User: The target is FK506-binding protein 1, a eukaryotic prolyl isomerase, and my binder is an antibody Fv. What site does it address?

Target: MGVTVENISAGDGKTFPQPGDSVTIHYVGTLLDGSKFDSSRDRGTPFVCRIGQGQVIRGWDEGVPQLSIGQKANLICTPDYAYGARGFPPVIPPNSTLKFEVELLKIN

Starting Fv: VH: QVQLVQSGAEVKKPGASVKVSCKAFGYTSTFYAMHWVRQAPGQGLEWVGWISMNKDETRYAQKFQGRVTMTRDTSISTAYMELSRLRSDDTAVYYCARIANPVTLEGLAYWGQGTMVTVSS VL: DIQMTQSPSSVSASVGDRVTIACQASQSISSYLNWYQQRPGKAPQLLIYKASFLQSGVPSRFSGSGSGTDFTLTINSLQPEDFATYYCQQDNSQPLTFGGGTKLEIK

Predicted starting complex, target first:
Amino acid sequence: MGVTVENISAGDGKTFPQPGDSVTIHYVGTLLDGSKFDSSRDRGTPFVCRIGQGQVIRGWDEGVPQLSIGQKANLICTPDYAYGARGFPPVIPPNSTLKFEVELLKIN
Amino acid sequence: QVQLVQSGAEVKKPGASVKVSCKAFGYTSTFYAMHWVRQAPGQGLEWVGWISMNKDETRYAQKFQGRVTMTRDTSISTAYMELSRLRSDDTAVYYCARIANPVTLEGLAYWGQGTMVTVSS
Amino acid sequence: DIQMTQSPSSVSASVGDRVTIACQASQSISSYLNWYQQRPGKAPQLLIYKASFLQSGVPSRFSGSGSGTDFTLTINSLQPEDFATYYCQQDNSQPLTFGGGTKLEIK
């Protein structure tokens, strides 16, 4: 239950986001069946957000702070850590588990 | 950075159909819905529905069910809204709109300039 | 369907004033409430999403608050360019629904 962080490649191992930090991230979002619903890499522009403040889904707010700068990881987010029973149709069906391949590029 | 450009104004007679286009520039991904929102002169905003750009799935507000058809052509990043059996009370500006932030998937941040559709005898 | 009720329907205020616009949902929408500004002859522009987060490029004099059924948009130190109509809109559930609008007249 919640968010699972699966390392893909190591970051610096010492610089981690804190609540309220601005993070710069590349990501690819997929449903469990592998279908893509979002990708900053396809846009060619990294995504920037405040972490730990509810601006993004809970799986990111709790998962991204576990990454150090430069790290790539999969965040596996259960529905209650993503969009829940509401979903966000048509992009995210109700009760979806989401996988994000994230790369933490920059903090502040 | 994303810009939505709509087709030009239309004048139609009652009973006709109109097809409005909305072309997206600056971001070519199909992982979003294009929403359509209309506004009769002097009135508020009314959601018509959306089309998924990647799945060709649609959802329409109940009052338009049976009269509206939304389609898309992903090769040119364009969504279409067709409204049939036009009545004078369909006179409105029709907007296309979409989200800006795919991670949160909330808020219609990008809007087309609007297409005035006038239905008169 | 979730009905959105805005109040007041119109307000007159002076440059420099603080204006508060209310929006009420017919059932809980959590924080899934957006605010738009529409200047005459223009498309709506997103001001605030998820009740309280400012869209990029929106001046800090705008703020939003609320959750559940009761929401407010506040404009501090009103400027001449704020003459517009303001709409709330819920995206908790479909169909998406808008409030009736609040026309802000600057005097």

Expert: The site is a pocket lined by target Y27, F47, V56, I57, W60 and F100, bordered by F37, D38 and the loop from A82 to I92. The structures and binding effects here are all computed, with no assay behind them. Binder residues carry VH or VL, the rest are the target's, and numbering is sequential along each chain.

User: Take VH F31→L/Y32→K/T104→H. VH F31 rests on target F37 and D38, while VH Y32 grazes V91 and VH T104 grazes Q55 and V56. Is this a better binder than the parent, our best design so far?

Expert: No, they are predicted to be on par. VH L31 has no stable contact, but VH K32 meets target F37 and VH H104 lies against F47, Q55 and V56. Gains and losses may cancel.

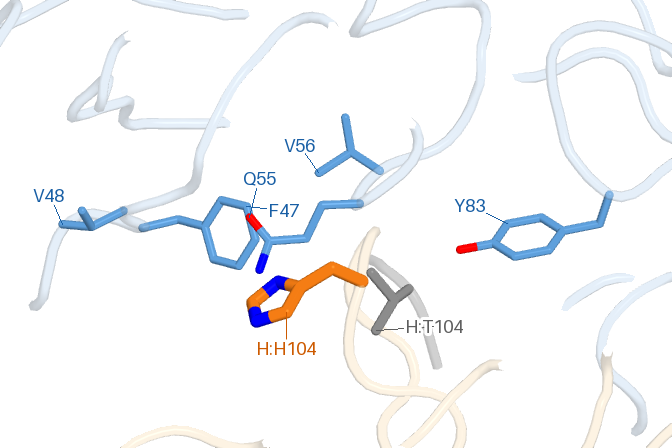
VH T104→H near target F47, Q55, V56 and Y83, with the old side chain gray, the new one orange and the target blue. Throughout, dashed lines are the polar contacts of just the one model drawn; only those that persist from model to model count as bonds in the text.

User: VL F53, in CDR-L2, lies against target G54 and Q55. Would switching to VL F53→N improve the parent?

Expert: No, it is modelled as a lateral change. The asparagine keeps target Q55 and hydrogen-bonds to the G54 backbone, perhaps offsetting the lost ring. VH V103 also reaches target F100.

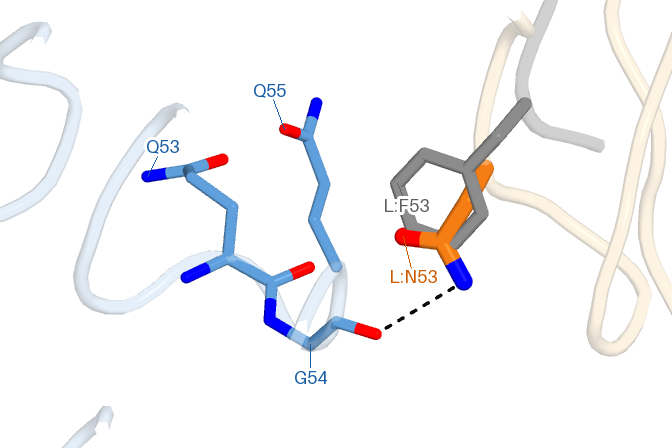
VL F53→N beside target Q53, G54 and Q55.

User: VH L105 touches target Y83, VL Y32 leans on R86, and VL Y49 hydrogen-bonds to Q55. Does VH L105→D/VL Y32→T/VL Y49→F outperform the parent?

Expert: No, they are expected to perform alike. VH D105 keeps target Y83 and forms a salt bridge with R86, which VL T32 hardly reaches. VL F49 still touches Q55, and VH P102 and VH V103 pick up V91 and F100 respectively. The additions may simply repay the losses.

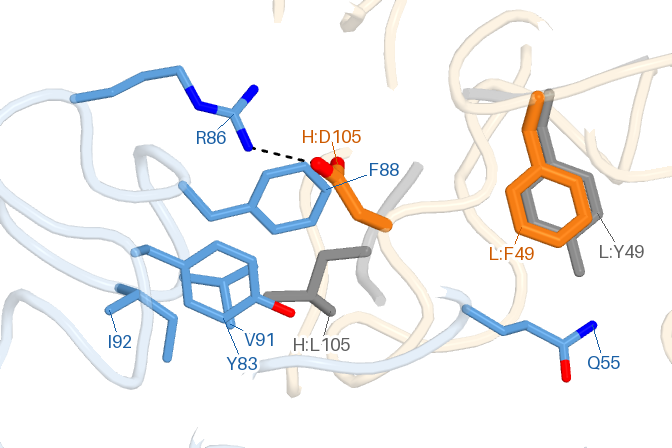
VH L105→D/VL Y49→F with target Q55, Y83, R86 and F88.

User: Is binding tighter or looser after the framework mutation VL Y49→F alone, which removes the hydroxyl bonded to target Q55?

Expert: Neither, in the prediction. The ring stays against Q55, suggesting that the hydrogen bond adds little.

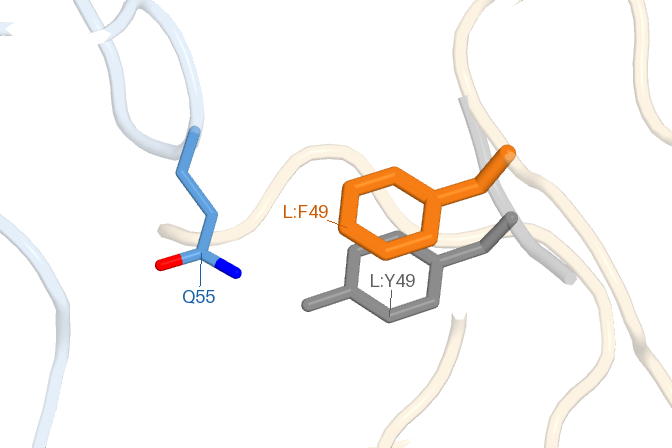
VL Y49→F beside target Q55.

User: VH F31→N replaces the CDR-H1 ring on target F37 and D38. Is that positive, negative or null for affinity?

Expert: Most likely null, as modelled. VH N31 keeps target F37 and hydrogen-bonds to the K36 backbone, while VH N101 leaves F47. This edge seems to accept polar or aromatic contact.

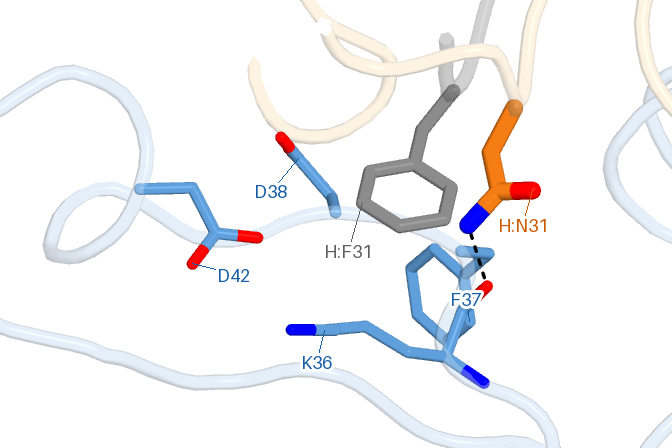
VH F31→N with target K36, F37, D38 and D42.

User: VH E106, in CDR-H3, forms a salt bridge with target R86 and touches F88. Is VH E106→G affinity-enhancing, affinity-reducing or neutral?

Expert: It is predicted to be neutral. The bridge goes and glycine only brushes F88, while VH P102 gains target F37 and V91. The bridge may be dispensable because VL D91 also pairs with R86.

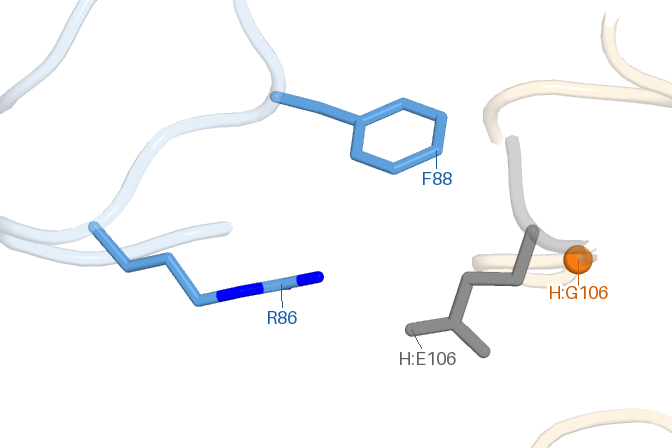
VH E106→G beside target R86 and F88.

User: In the parent, VH L105 meets target Y83, VH E106 meets R86 and F88, and VL N92 skims R86. Is VH L105→V/VH E106→F/VL N92→Q a better binder?

Expert: No, the computed result is level. VH V105 loses steady contact, but VH F106 covers target Y83 and F88, possibly standing in for the leucine. VL Q92 stays marginal.

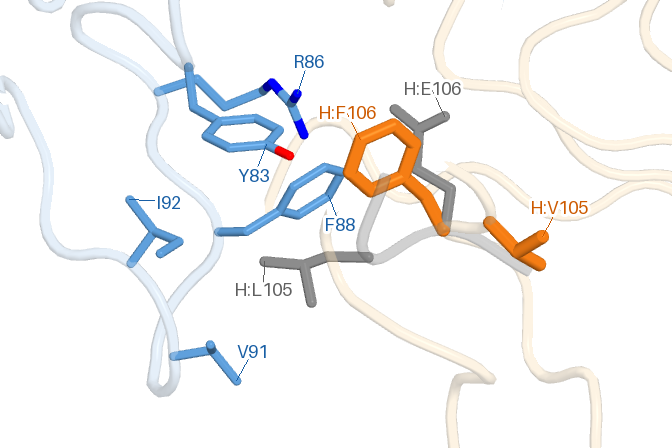
VH L105→V/E106→F with target Y83, R86 and F88.

User: Would VH I99→M/VH E106→Y/VL N92→E be an improvement? VH I99 touches target F88, VH E106 contacts F88 and R86, and VL N92 scarcely reaches R86.

Expert: No, a sideways move is predicted. VH M99 keeps target F88, VH Y106 covers Y83 and F88, and VL E92 makes a salt bridge and backbone hydrogen bond with R86. Elsewhere VH F31 loses D38 and VH N101 loses F47, which may offset this.

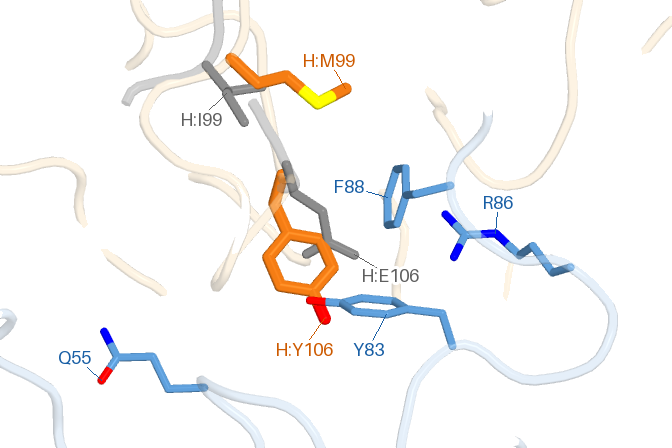
VH I99→M/E106→Y with target Y83, R86 and F88.

User: VH W50 and VH S52, in CDR-H2, sit against target P90, and VL F53 against G54 and Q55. Does VH W50→E/VH S52→M/VL F53→Y outperform the parent?

Expert: No, it is predicted to underperform badly. Both VH residues still touch target P90, VH M52 adds V91, and VL Y53 adds a hydrogen bond to the Q53 backbone, so the contacts do not explain it. Trading tryptophan for a charge beside nonpolar P90 is a plausible cause, but no design isolates it.

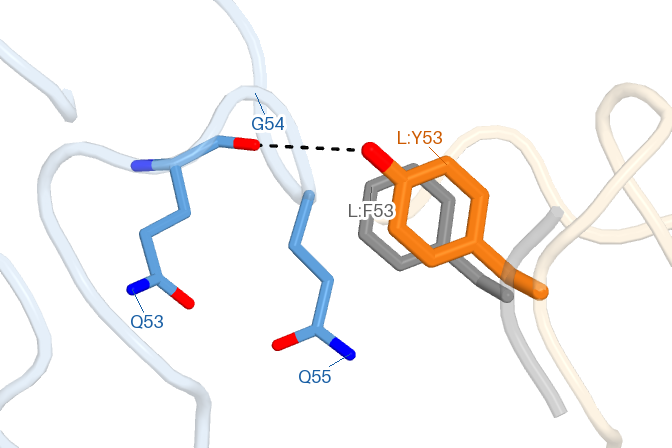
VL F53→Y beside target Q53, G54 and Q55.

User: VH P102, in CDR-H3, touches target D38. Tighter or looser after VH P102→M?

Expert: Tighter, by prediction, and this becomes the parent. Methionine contacts target F37, D38, Y83, F88, V91 and I92, and its backbone hydrogen-bonds to D38 and Y83. The flexible side chain probably fills a hydrophobic recess, while replacing proline frees a backbone NH for bonding.

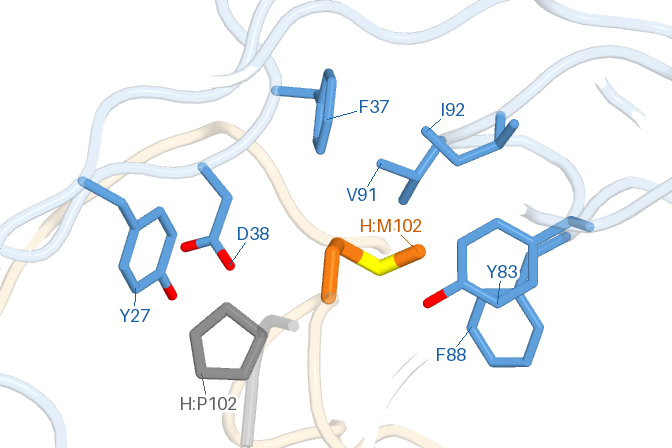
VH P102→M among target F37, D38, Y83, F88, V91 and I92.

User: Now VH I99 touches target F88, VH T104 touches F47, and VH L105 touches I57 and Y83. How do you rate VH I99→V/T104→S/L105→F for affinity?

Expert: Most likely positive, as computed, so all three carry forward. VH V99 keeps target F88, the VH S104 backbone bonds to Y83, and VH F105 spreads over Q55, V56, I57 and Y83. VH V103 gains F100 and a backbone bond to Y83, though VH M102 stops packing against Y83 and VL Q94 loses a bond to P89. A broad ring beside a small residue may fit the pocket's mouth better, but the credit cannot be divided.

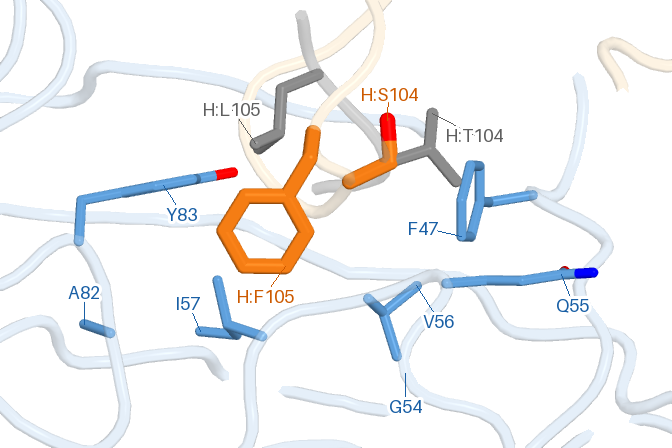
VH T104→S/L105→F with target F47, Q55, V56, I57 and Y83.

User: In this parent VL F53 covers target Q53, G54 and Q55. How would you classify VL F53→N here?

Expert: Neutral again in the prediction. Asparagine keeps only Q55, so the ring appears to contribute little.

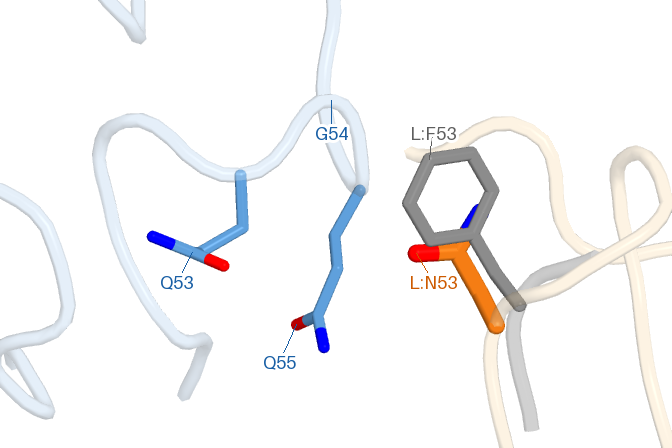
VL F53→N beside target Q53, G54 and Q55.

User: VH A100, in CDR-H3, just brushes target R43. Does VH A100→P make a better binder?

Expert: Yes, it is predicted to bind better and becomes the parent. Proline itself still only brushes R43, but VH F105 gains a backbone-to-backbone hydrogen bond with target Q55, and VL Q94 regains its bond to the P89 backbone. Proline's restricted geometry may hold the loop in a favorable shape.

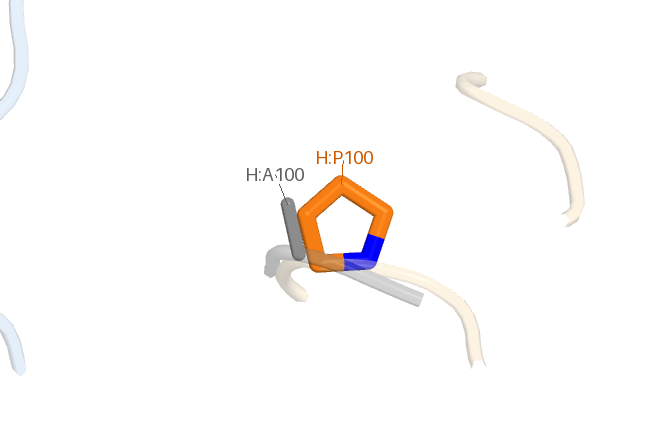
VH A100→P, with no target residue close enough to draw.

User: VH F31 lies on target K36 and F37, VH M102 on F37, D38, F88, V91 and I92, and VL F53 on Q53 through Q55. Would moving to VH F31→E/VH M102→D/VL F53→T improve things?

Expert: No, a large setback is predicted. The model cannot place this design reliably, so its contacts are unknown. Aspartate in a hydrophobic recess beside acidic target D38 is a likely problem, though the other mutations may contribute.

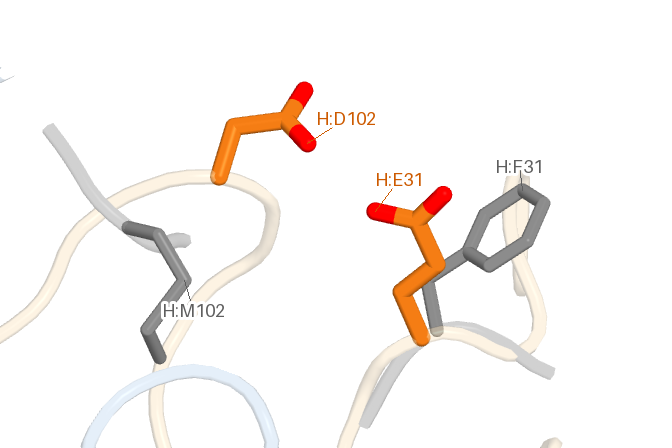
VH F31→E/M102→D, with the old binder laid onto the new pose and no target residue close enough to draw.

User: VH M102 occupies that recess and bonds through its backbone to target D38 and Y83. Does VH M102→G outperform the parent?

Expert: No, it is expected to underperform. Both hydrogen bonds survive but the packing disappears, suggesting that the side chain itself matters. Glycine may also loosen the loop.

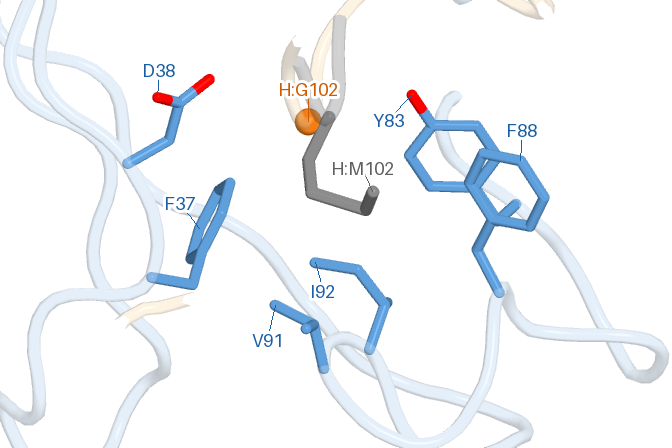
VH M102→G among target F37, D38, Y83, F88, V91 and I92.

User: The VH S104 backbone hydrogen-bonds to target Y83. Tighter or looser after VH S104→Q?

Expert: Much looser, as modelled. Glutamine loses that bond and only skims target F47, Q55, V56 and Y83. The bonds from VH F105 to Q55 and VL Q94 to P89 also go, although VH E106 gains F88. The longer side chain may displace the loop. Histidine is tolerated here in an earlier combination, so any size limit may depend on the remodelled loop.

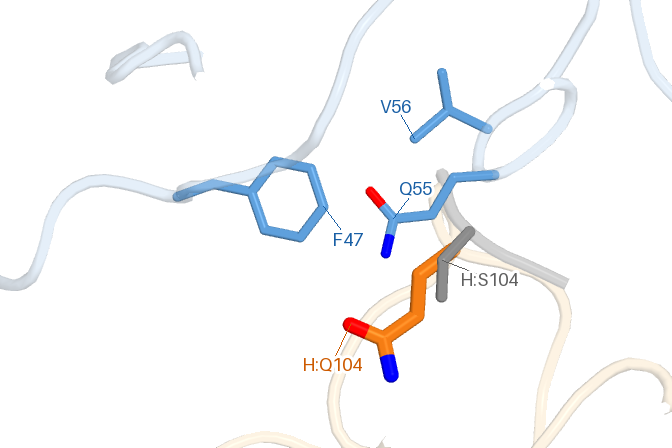
VH S104→Q near target F47, Q55 and V56.

User: Which design is best overall?

Expert: The one carrying VH I99→V/A100→P/P102→M/T104→S/L105→F, with VL unchanged. It is predicted to bind far better than the start, with a confidently modelled interface.

Final Fv: VH: QVQLVQSGAEVKKPGASVKVSCKAFGYTSTFYAMHWVRQAPGQGLEWVGWISMNKDETRYAQKFQGRVTMTRDTSISTAYMELSRLRSDDTAVYYCARVPNMVSFEGLAYWGQGTMVTVSS VL: DIQMTQSPSSVSASVGDRVTIACQASQSISSYLNWYQQRPGKAPQLLIYKASFLQSGVPSRFSGSGSGTDFTLTINSLQPEDFATYYCQQDNSQPLTFGGGTKLEIK

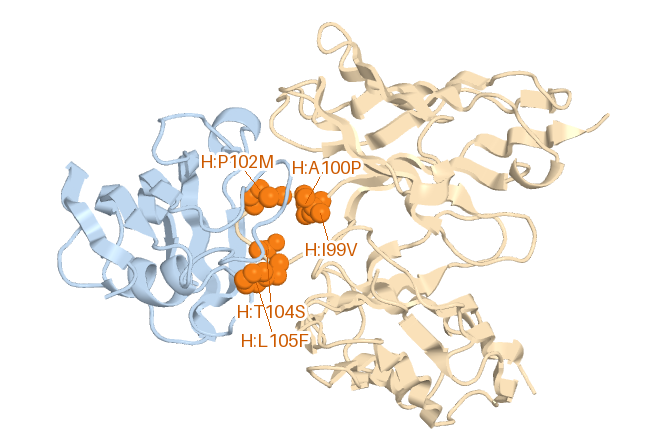
The final complex, with the target pale blue, the binder pale orange and side chains that differ from the start as orange spheres.

User: What does this target want from a binder?

Expert: The predictions favor a hydrophobic CDR-H3 tip held by backbone hydrogen bonds. That means a long nonpolar side chain at VH 102 against target F37, F88, V91 and I92, with proline at VH 100, probably for shape. As a group, they also favor valine at VH 99, serine at VH 104 and an aromatic ring at VH 105 over target V56, I57 and Y83. VH V103 fills the pocket and VL D91 pairs with target R86, though neither is varied.

VH 31, VH 106, VL 49 and VL 53 tolerate the single mutations tried, and designs adding salt bridges to target R86 show no predicted gain. The predictions argue against glycine at VH 102 and glutamine at VH 104. Less certainly, since these come from combined mutations, they argue against an acid at VH 102 and against replacing VH W50 and VH S52 beside target P90.